A lysine sits at the heart of this site, where the starting antibody surrounds it with acidic side chains. It belongs to our target, a core-binding (CB) domain-containing protein from Bacillaceae.

The target: MNFTDYLINVKNLNEVKASQYNHRLSTLKKYRIYNNEKVLSIHMLKRIKSLSKDTTKQYLRTINYHIEFLNDHNRM

The starting binder, an antibody Fv: VH: QVQLVQSGAEVKKPGASVKVSCKASGYSFTDSIFHWVRQAPGQGLEWMGRINLEDDTIKYAPRLQDRVTMTRDTSTSTVYMELSSLRSEDTAVYYCARQDYDDHLYWGQGTTVTVSS VL: DVVMTQSPLSLPVTLGQPASISCKSSQSLQDNDGTSDLNWFQQRPGQSPRRLIYEASSRDSGVPDRFSGSGSGTDFTLKISRVEAEDVGVYYCMQFRHDPFTFGQGTRLEIK

Predicted starting complex, target first:
Amino acid sequence: MNFTDYLINVKNLNEVKASQYNHRLSTLKKYRIYNNEKVLSIHMLKRIKSLSKDTTKQYLRTINYHIEFLNDHNRM
Amino acid sequence: QVQLVQSGAEVKKPGASVKVSCKASGYSFTDSIFHWVRQAPGQGLEWMGRINLEDDTIKYAPRLQDRVTMTRDTSTSTVYMELSSLRSEDTAVYYCARQDYDDHLYWGQGTTVTVSS
Amino acid sequence: DVVMTQSPLSLPVTLGQPASISCKSSQSLQDNDGTSDLNWFQQRPGQSPRRLIYEASSRDSGVPDRFSGSGSGTDFTLKISRVEAEDVGVYYCMQFRHDPFTFGQGTRLEIK
Repeated sequence: MNFTDYLINVKNLNEVKASQYNHRLSTLKKYRIYNNEKVLSIHMLKRIKSLSKDTTKQYLRTINYHIEFLNDHNRM
Repeated sequence: QVQLVQSGAEVKKPGASVKVSCKASGYSFTDSIFHWVRQAPGQGLEWMGRINLEDDTIKYAPRLQDRVTMTRDTSTSTVYMELSSLRSEDTAVYYCARQDYDDHLYWGQGTTVTVSS
Repeated sequence: DVVMTQSPLSLPVTLGQPASISCKSSQSLQDNDGTSDLNWFQQRPGQSPRRLIYEASSRDSGVPDRFSGSGSGTDFTLKISRVEAEDVGVYYCMQFRHDPFTFGQGTRLEIK
């Protein structure tokens, strides 16, 4: 199960939003802001604010969903 | 700067088809979802469908799914909406809208399609 | 299809006064990320639509702060704190929780 499938089928999110979350995850990895850590750090938050002042909340929500995804994968 | 430029106005007879183009300028064409929305004269907005250019998934409004086809040409940064078996009630302004993954939304200028006998 | 019902359909307002538009959906628009999947659009005379509010309450980029959205679930409100001449147009709510996406009938805002 990939992250997009998790968001749609486990979290029951809107398909358009799930696609956006997955793309934001890719952006975070491209800029090396997030690399599958399971805890948010002050350093990450500062870099996210620099990346996108208008959409900081959406990027933080993306990381939190991915941490949930990684934790649920560990339960399986 | 993102701009969407749509093809020009069309006059069609009932039973014909129309293909409207929407050319995007700027970067990140394939990072977007494109929606098509139409508006009959003096009426409200109707969502026709979307195409996700990242994975080519498409969703059509059920009322139109038998007559509408959405496609793209990446080499020209263009999306298309084709509507077949035209009826007089298909007379409308047809808009494309680009939704990027930072959730910005951009609109084309609209394309008037007139269906008359 | 989810039915979106706006009221009023016609809204004459005095310049500088507040305006309020109601939108109700036939099904819950609540998403599992803590938001409602409801947008507000403005269409000025002769122009393409413009999104004002996304996810019920978040103002889109470049939208003046006199516009605000509220509500959740099935009941939503768009407010303009002080109407300006440039606010003339038709306002639509749209849900994107359920396919197909659907719009309200529109509310025509005019200066009286």

Every structure and binding effect here is a prediction model's educated guess, and none is measured. Binder residues are marked heavy or light, unmarked ones are the target's, and numbering is sequential along each chain. Each step modifies the best design so far, called the template.

Step 1. When you put heavy D103N and light N32G into the binder, predicted affinity rises. Heavy 103 gives up its hydrogen bond to Q20. Light 32 trades bonds with K11 and Y65 for a backbone-to-backbone bond with N12, perhaps helped by glycine's flexibility, and light D31 gains bonds to N14. Both substitutions enter the template.

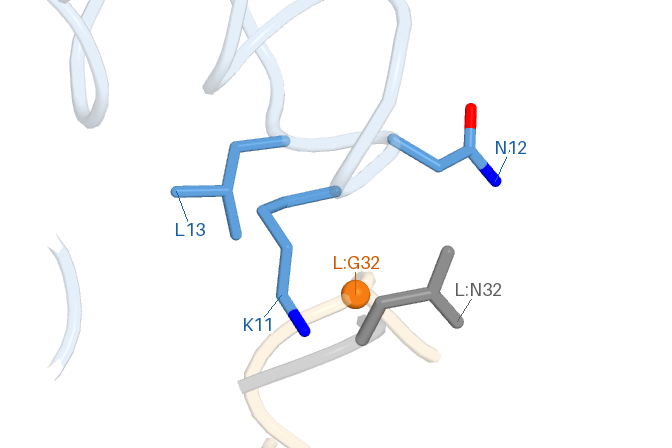
Light N32G near K11, N12 and L13, with the old side chain gray, the new one orange and target residues blue. Only one of the repeated predictions is pictured each time, with dashes for its possible hydrogen bonds; the text counts only contacts that most of the models share.

Step 2. Think of heavy N103H with light D31Y as a predicted downgrade. The histidine reaches Q58, and the tyrosine lies against N12, L13 and K17. But light 31 and light D33 both lose salt bridges to K17, which the added packing may not repay.

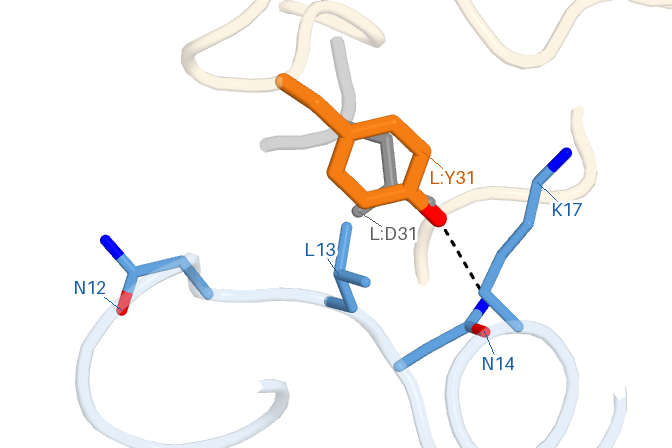
Light D31Y beside N12, L13, N14 and K17.

Step 3. The computed verdict on heavy Y101P with light Q30L/G32N is reduced binding. Proline keeps contact with H23 but drops a backbone bond to R24, while heavy N52 loses its bond to S19. Light N32 returns to K11 and Y65, and light 30 makes no lasting contact either way. No single culprit stands out.

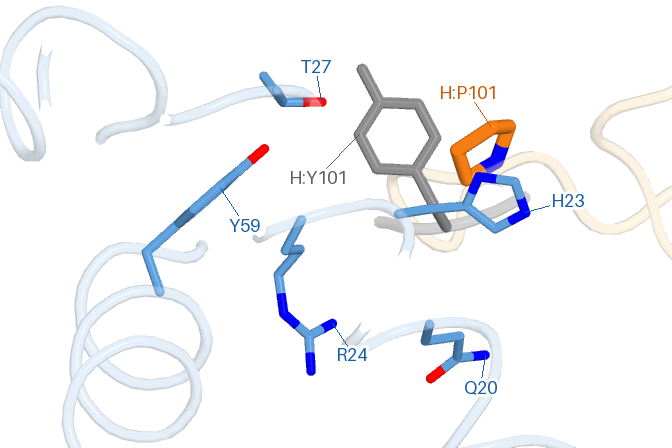
Heavy Y101P near Q20, H23 and R24.

Step 4. Introduced together, heavy D31Q/Y101D and light R97S lower the modelled affinity. Heavy D101 adds a hydrogen bond to T27, but heavy Q31 only grazes H23. Serine at light 97, probably too short, loses the arginine's bonds to N12.

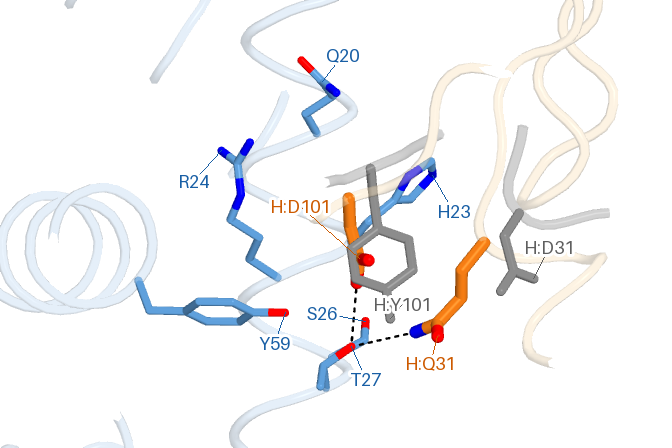
Heavy D31Q/Y101D around H23, R24, S26 and T27.

Step 5. Mark heavy E54F down as probably neutral for predicted binding. Glutamate's hydrogen bond to H23 gives way to a ring resting on N22 and H23. Heavy D31 picks up a bond to H23 while heavy I33 leaves V16. The trade looks even, and the template stays as it is.

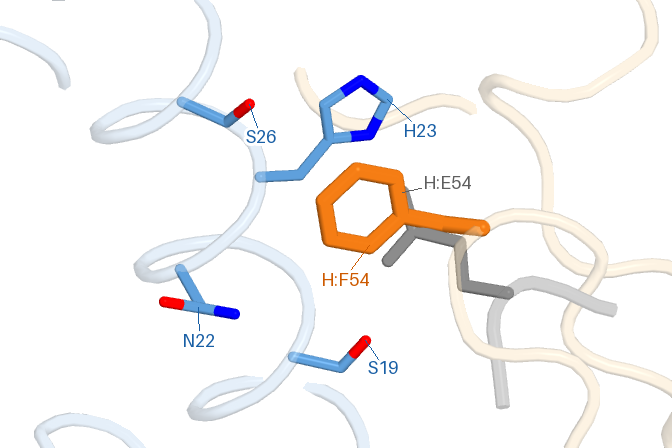
Heavy E54F beside S19, N22, H23 and S26.

Step 6. Once heavy R50Y/N103F and light D31E are introduced, the design is expected to bind more weakly. The new rings sit against V16 and Q20, but heavy 50 loses its salt bridge to E15. Light E31, though still acidic, no longer bonds to K17 or N14. Packing seems a poor substitute for those polar links.

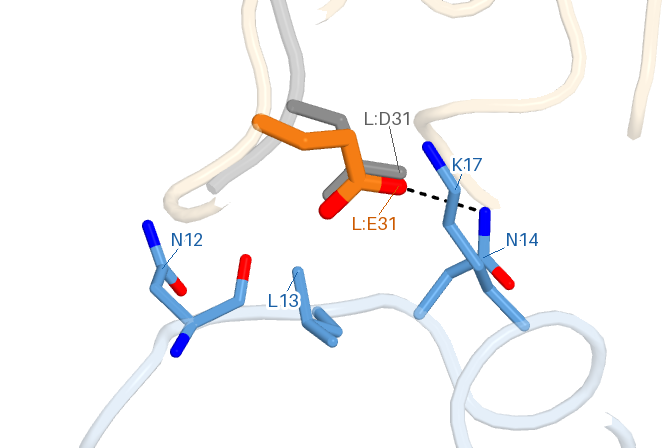
Light D31E near N12, L13, N14 and K17.

Step 7. When you put in heavy D31G and light R97S/F101L, predicted affinity falls. Each side chain shrinks and gives something up: heavy 31 its packing against H23, light 97 its bonds to N12, and light 101 its hydrophobic contact with V16.

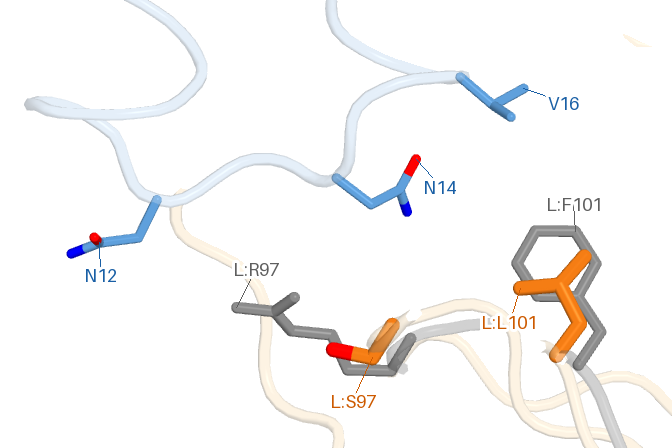
Light R97S/F101L with N12, N14 and V16.

Step 8. Think of heavy E54F/Y101P with light T35D as a modelled upgrade. Heavy F54 spreads across N22, H23 and S26, and heavy P101 retains both H23 and the backbone bond to R24. Light 35 loses its hydrogen bond to K17, while light D33 gains a salt bridge to K11.

Proline may stiffen its loop, and extra negative charge may suit these lysines. Still, the phenylalanine was neutral alone and the proline was part of a losing set, so the credit stays with the combination. All three carry forward.

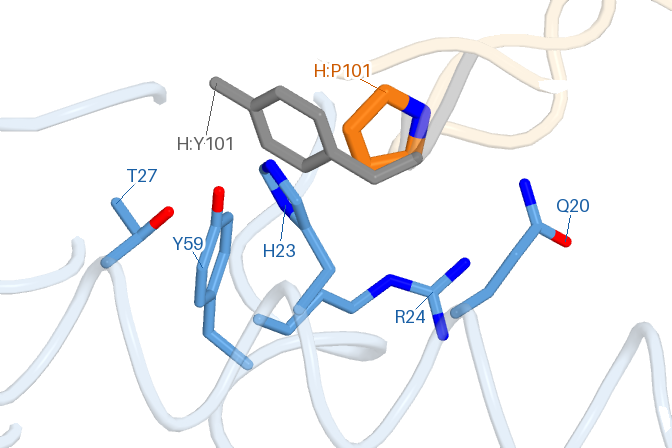
Heavy Y101P alongside Q20, H23, R24 and T27.

Step 9. The computed verdict on heavy N52D/D55M with light F96N is improved binding. Heavy D52 preserves the hydrogen bond to S19, while heavy 55 exchanges its own for flexible methionine packing along S19 and N22. Light 96 stops leaning on K17 but keeps its backbone bond to N14, which needs no ring. Heavy I33 also regains V16. This becomes the template.

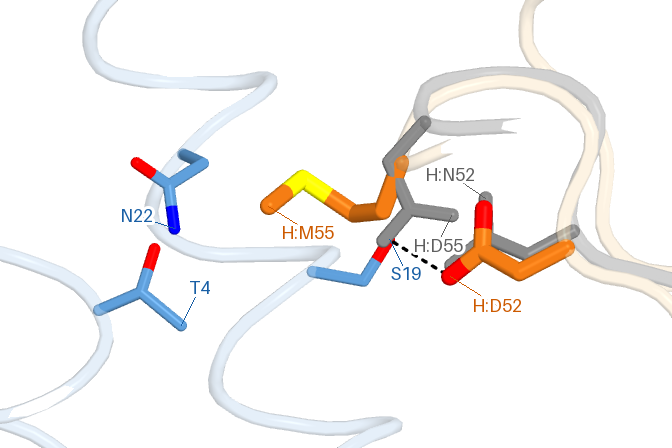
Heavy N52D/D55M near T4, S19 and N22.

Step 10. Introduced into the binder, heavy F54E and light D31T/G32D badly compromise predicted affinity. Heavy E54 bonds to H23, but both it and heavy M55 leave N22. Light T31 cannot form a salt bridge with K17, and light D32 meets K11 while losing the backbone bond to N12. Either chain could account for the drop.

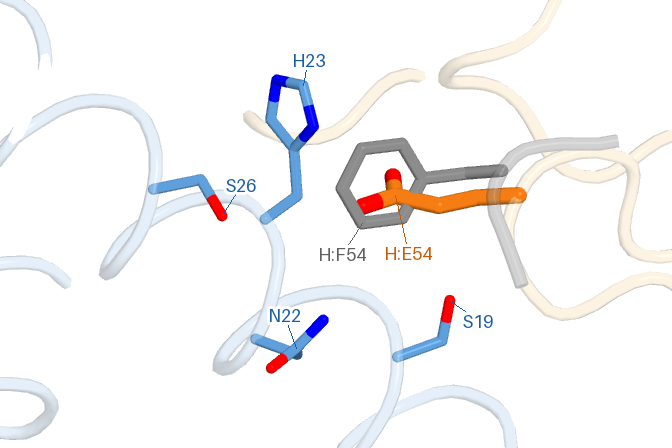
Heavy F54E with S19, N22, H23 and S26.

Step 11. On its own, light D37L probably makes a better binder, by the model's estimate, and it is kept. That is surprising: leucine only brushes N14 and K17, and both light 37 and light E55 lose salt bridges to K17. Elsewhere, heavy K59 gains one with E15. The contacts don't fully explain this, though the acids around K17 may have been overcrowded.

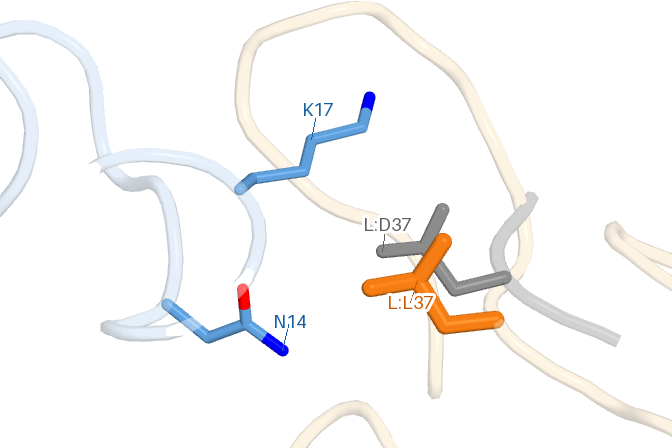
Light D37L beside N14 and K17.

Step 12. Once heavy R50Q/P101S is introduced, the modelled binder becomes far weaker. Serine adds hydrogen bonds to H23 and, through its backbone, R24. Glutamine, however, loses the E15 salt bridge and most contact with V16, which light F101 also leaves. The missing arginine is a plausible cause, though this pair doesn't isolate it.

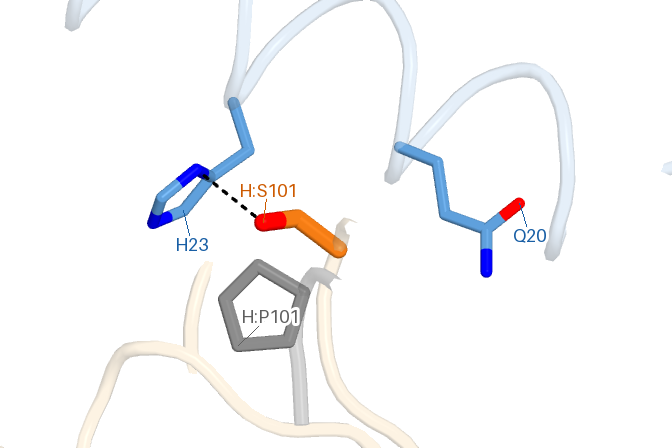
Heavy P101S near Q20 and H23.

Step 13. When you put in heavy D31L/F54S/N103T, expected affinity falls sharply. Leucine still touches H23 but cannot replace aspartate's hydrogen bond. Serine bonds to S19 yet abandons the ring's broad footprint over N22, H23 and S26, and threonine loses a faint contact with Q20. A looser hold around H23 may be the problem.

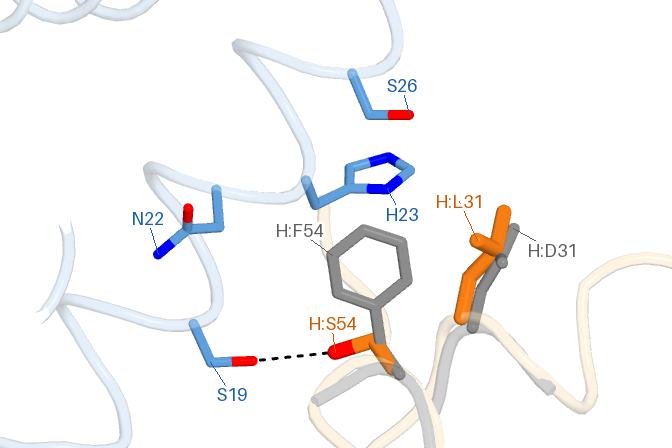
Heavy D31L/F54S around S19, N22, H23 and S26.

Step 14. Think of heavy P101Y with light D31E/D33S as a large predicted downgrade. Tyrosine covers more of the target, and light E31 keeps the K17 salt bridge. Suspicion therefore falls on light 33, where serine forfeits salt bridges to K17 and R61 and hydrogen bonds to Y21 and Y65. Light D35, paired with K17 in the current template, also lets go.

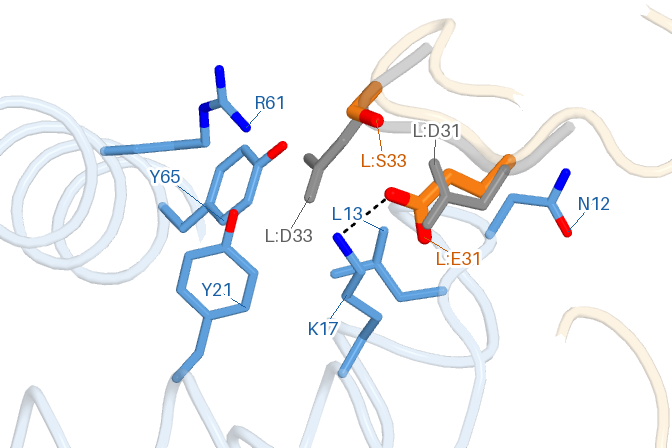
Light D31E/D33S among L13, K17, Y21, R61 and Y65.

Step 15. The computed verdict on heavy F54Q/N103Y with light D99K is greatly reduced binding. Light K99 turns a like-charge encounter with E15 into a salt bridge, and heavy Y103 bonds to Q20. But heavy Q54, though bonded to H23, leaves N22 and S26, while heavy D31 loses H23 and heavy I33 loses V16. Those losses apparently outweigh the attractive new pairings.

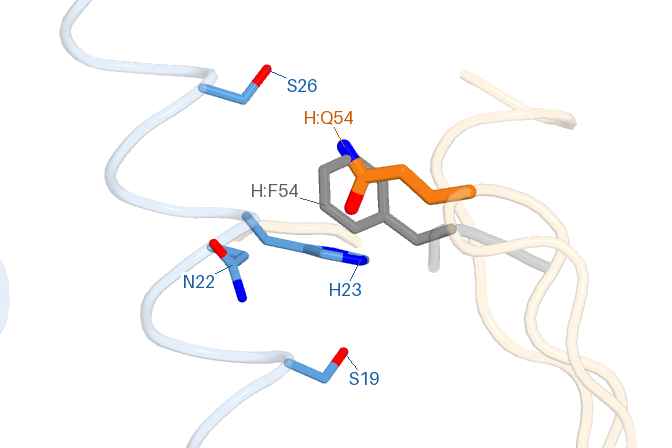
Heavy F54Q near S19, N22, H23 and S26.

Step 16. Introduced alone, heavy R50D severely compromises predicted affinity. Arginine pairs with E15 and lies against V16. Aspartate is short, hardly reaches V16 and shares E15's charge, so both length and charge likely matter.

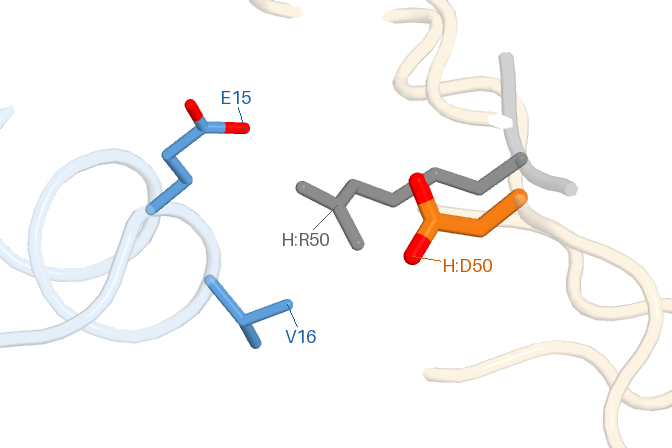
Heavy R50D beside E15 and V16.

The best design is the template from step 11, predicted to bind far better than the start, with a confidently modelled interface. It carries heavy N52D/E54F/D55M/Y101P/D103N and light N32G/T35D/D37L/F96N.

Its sequence: VH: QVQLVQSGAEVKKPGASVKVSCKASGYSFTDSIFHWVRQAPGQGLEWMGRIDLFMDTIKYAPRLQDRVTMTRDTSTSTVYMELSSLRSEDTAVYYCARQDPDNHLYWGQGTTVTVSS VL: DVVMTQSPLSLPVTLGQPASISCKSSQSLQDGDGDSLLNWFQQRPGQSPRRLIYEASSRDSGVPDRFSGSGSGTDFTLKISRVEAEDVGVYYCMQNRHDPFTFGQGTRLEIK

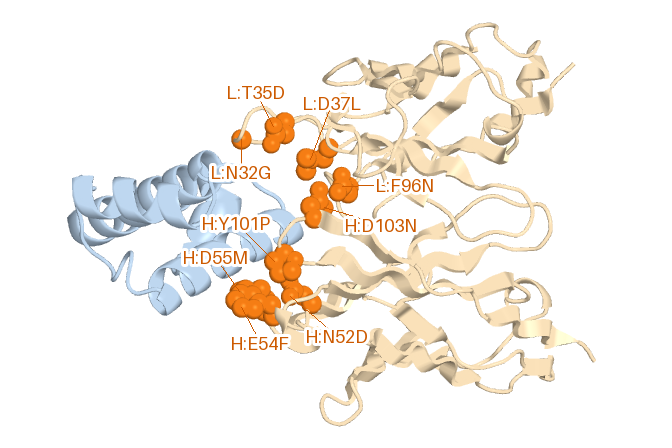
The final complex, with the target pale blue, the binder pale orange and side chains that differ from the start as orange spheres.

So what does this target want? The predictions favor well-placed aspartates at light 31, 33 and 35 around K17, with light D33 also reaching R61, Y21 and Y65. More acid isn't always better, since leucine beats aspartate at light 37. At E15 and V16 they favor a long, positive arginine at heavy 50, supported by heavy K59 and the hydrophobic heavy I33 and light F101.

The remaining preferences rest on grouped substitutions and are less certain. Along S19 to S26, the predictions favor packing from heavy F54, M55 and P101, with hydrogen bonds from heavy D31 and D52. The loop from N12 to N14 suits backbone bonds from light G32 and N96, plus the reach of light R97. Avoid removing or reversing the charge at heavy 50, replacing the aspartates at light 31 and 33, or giving up established contacts for a tempting new bond.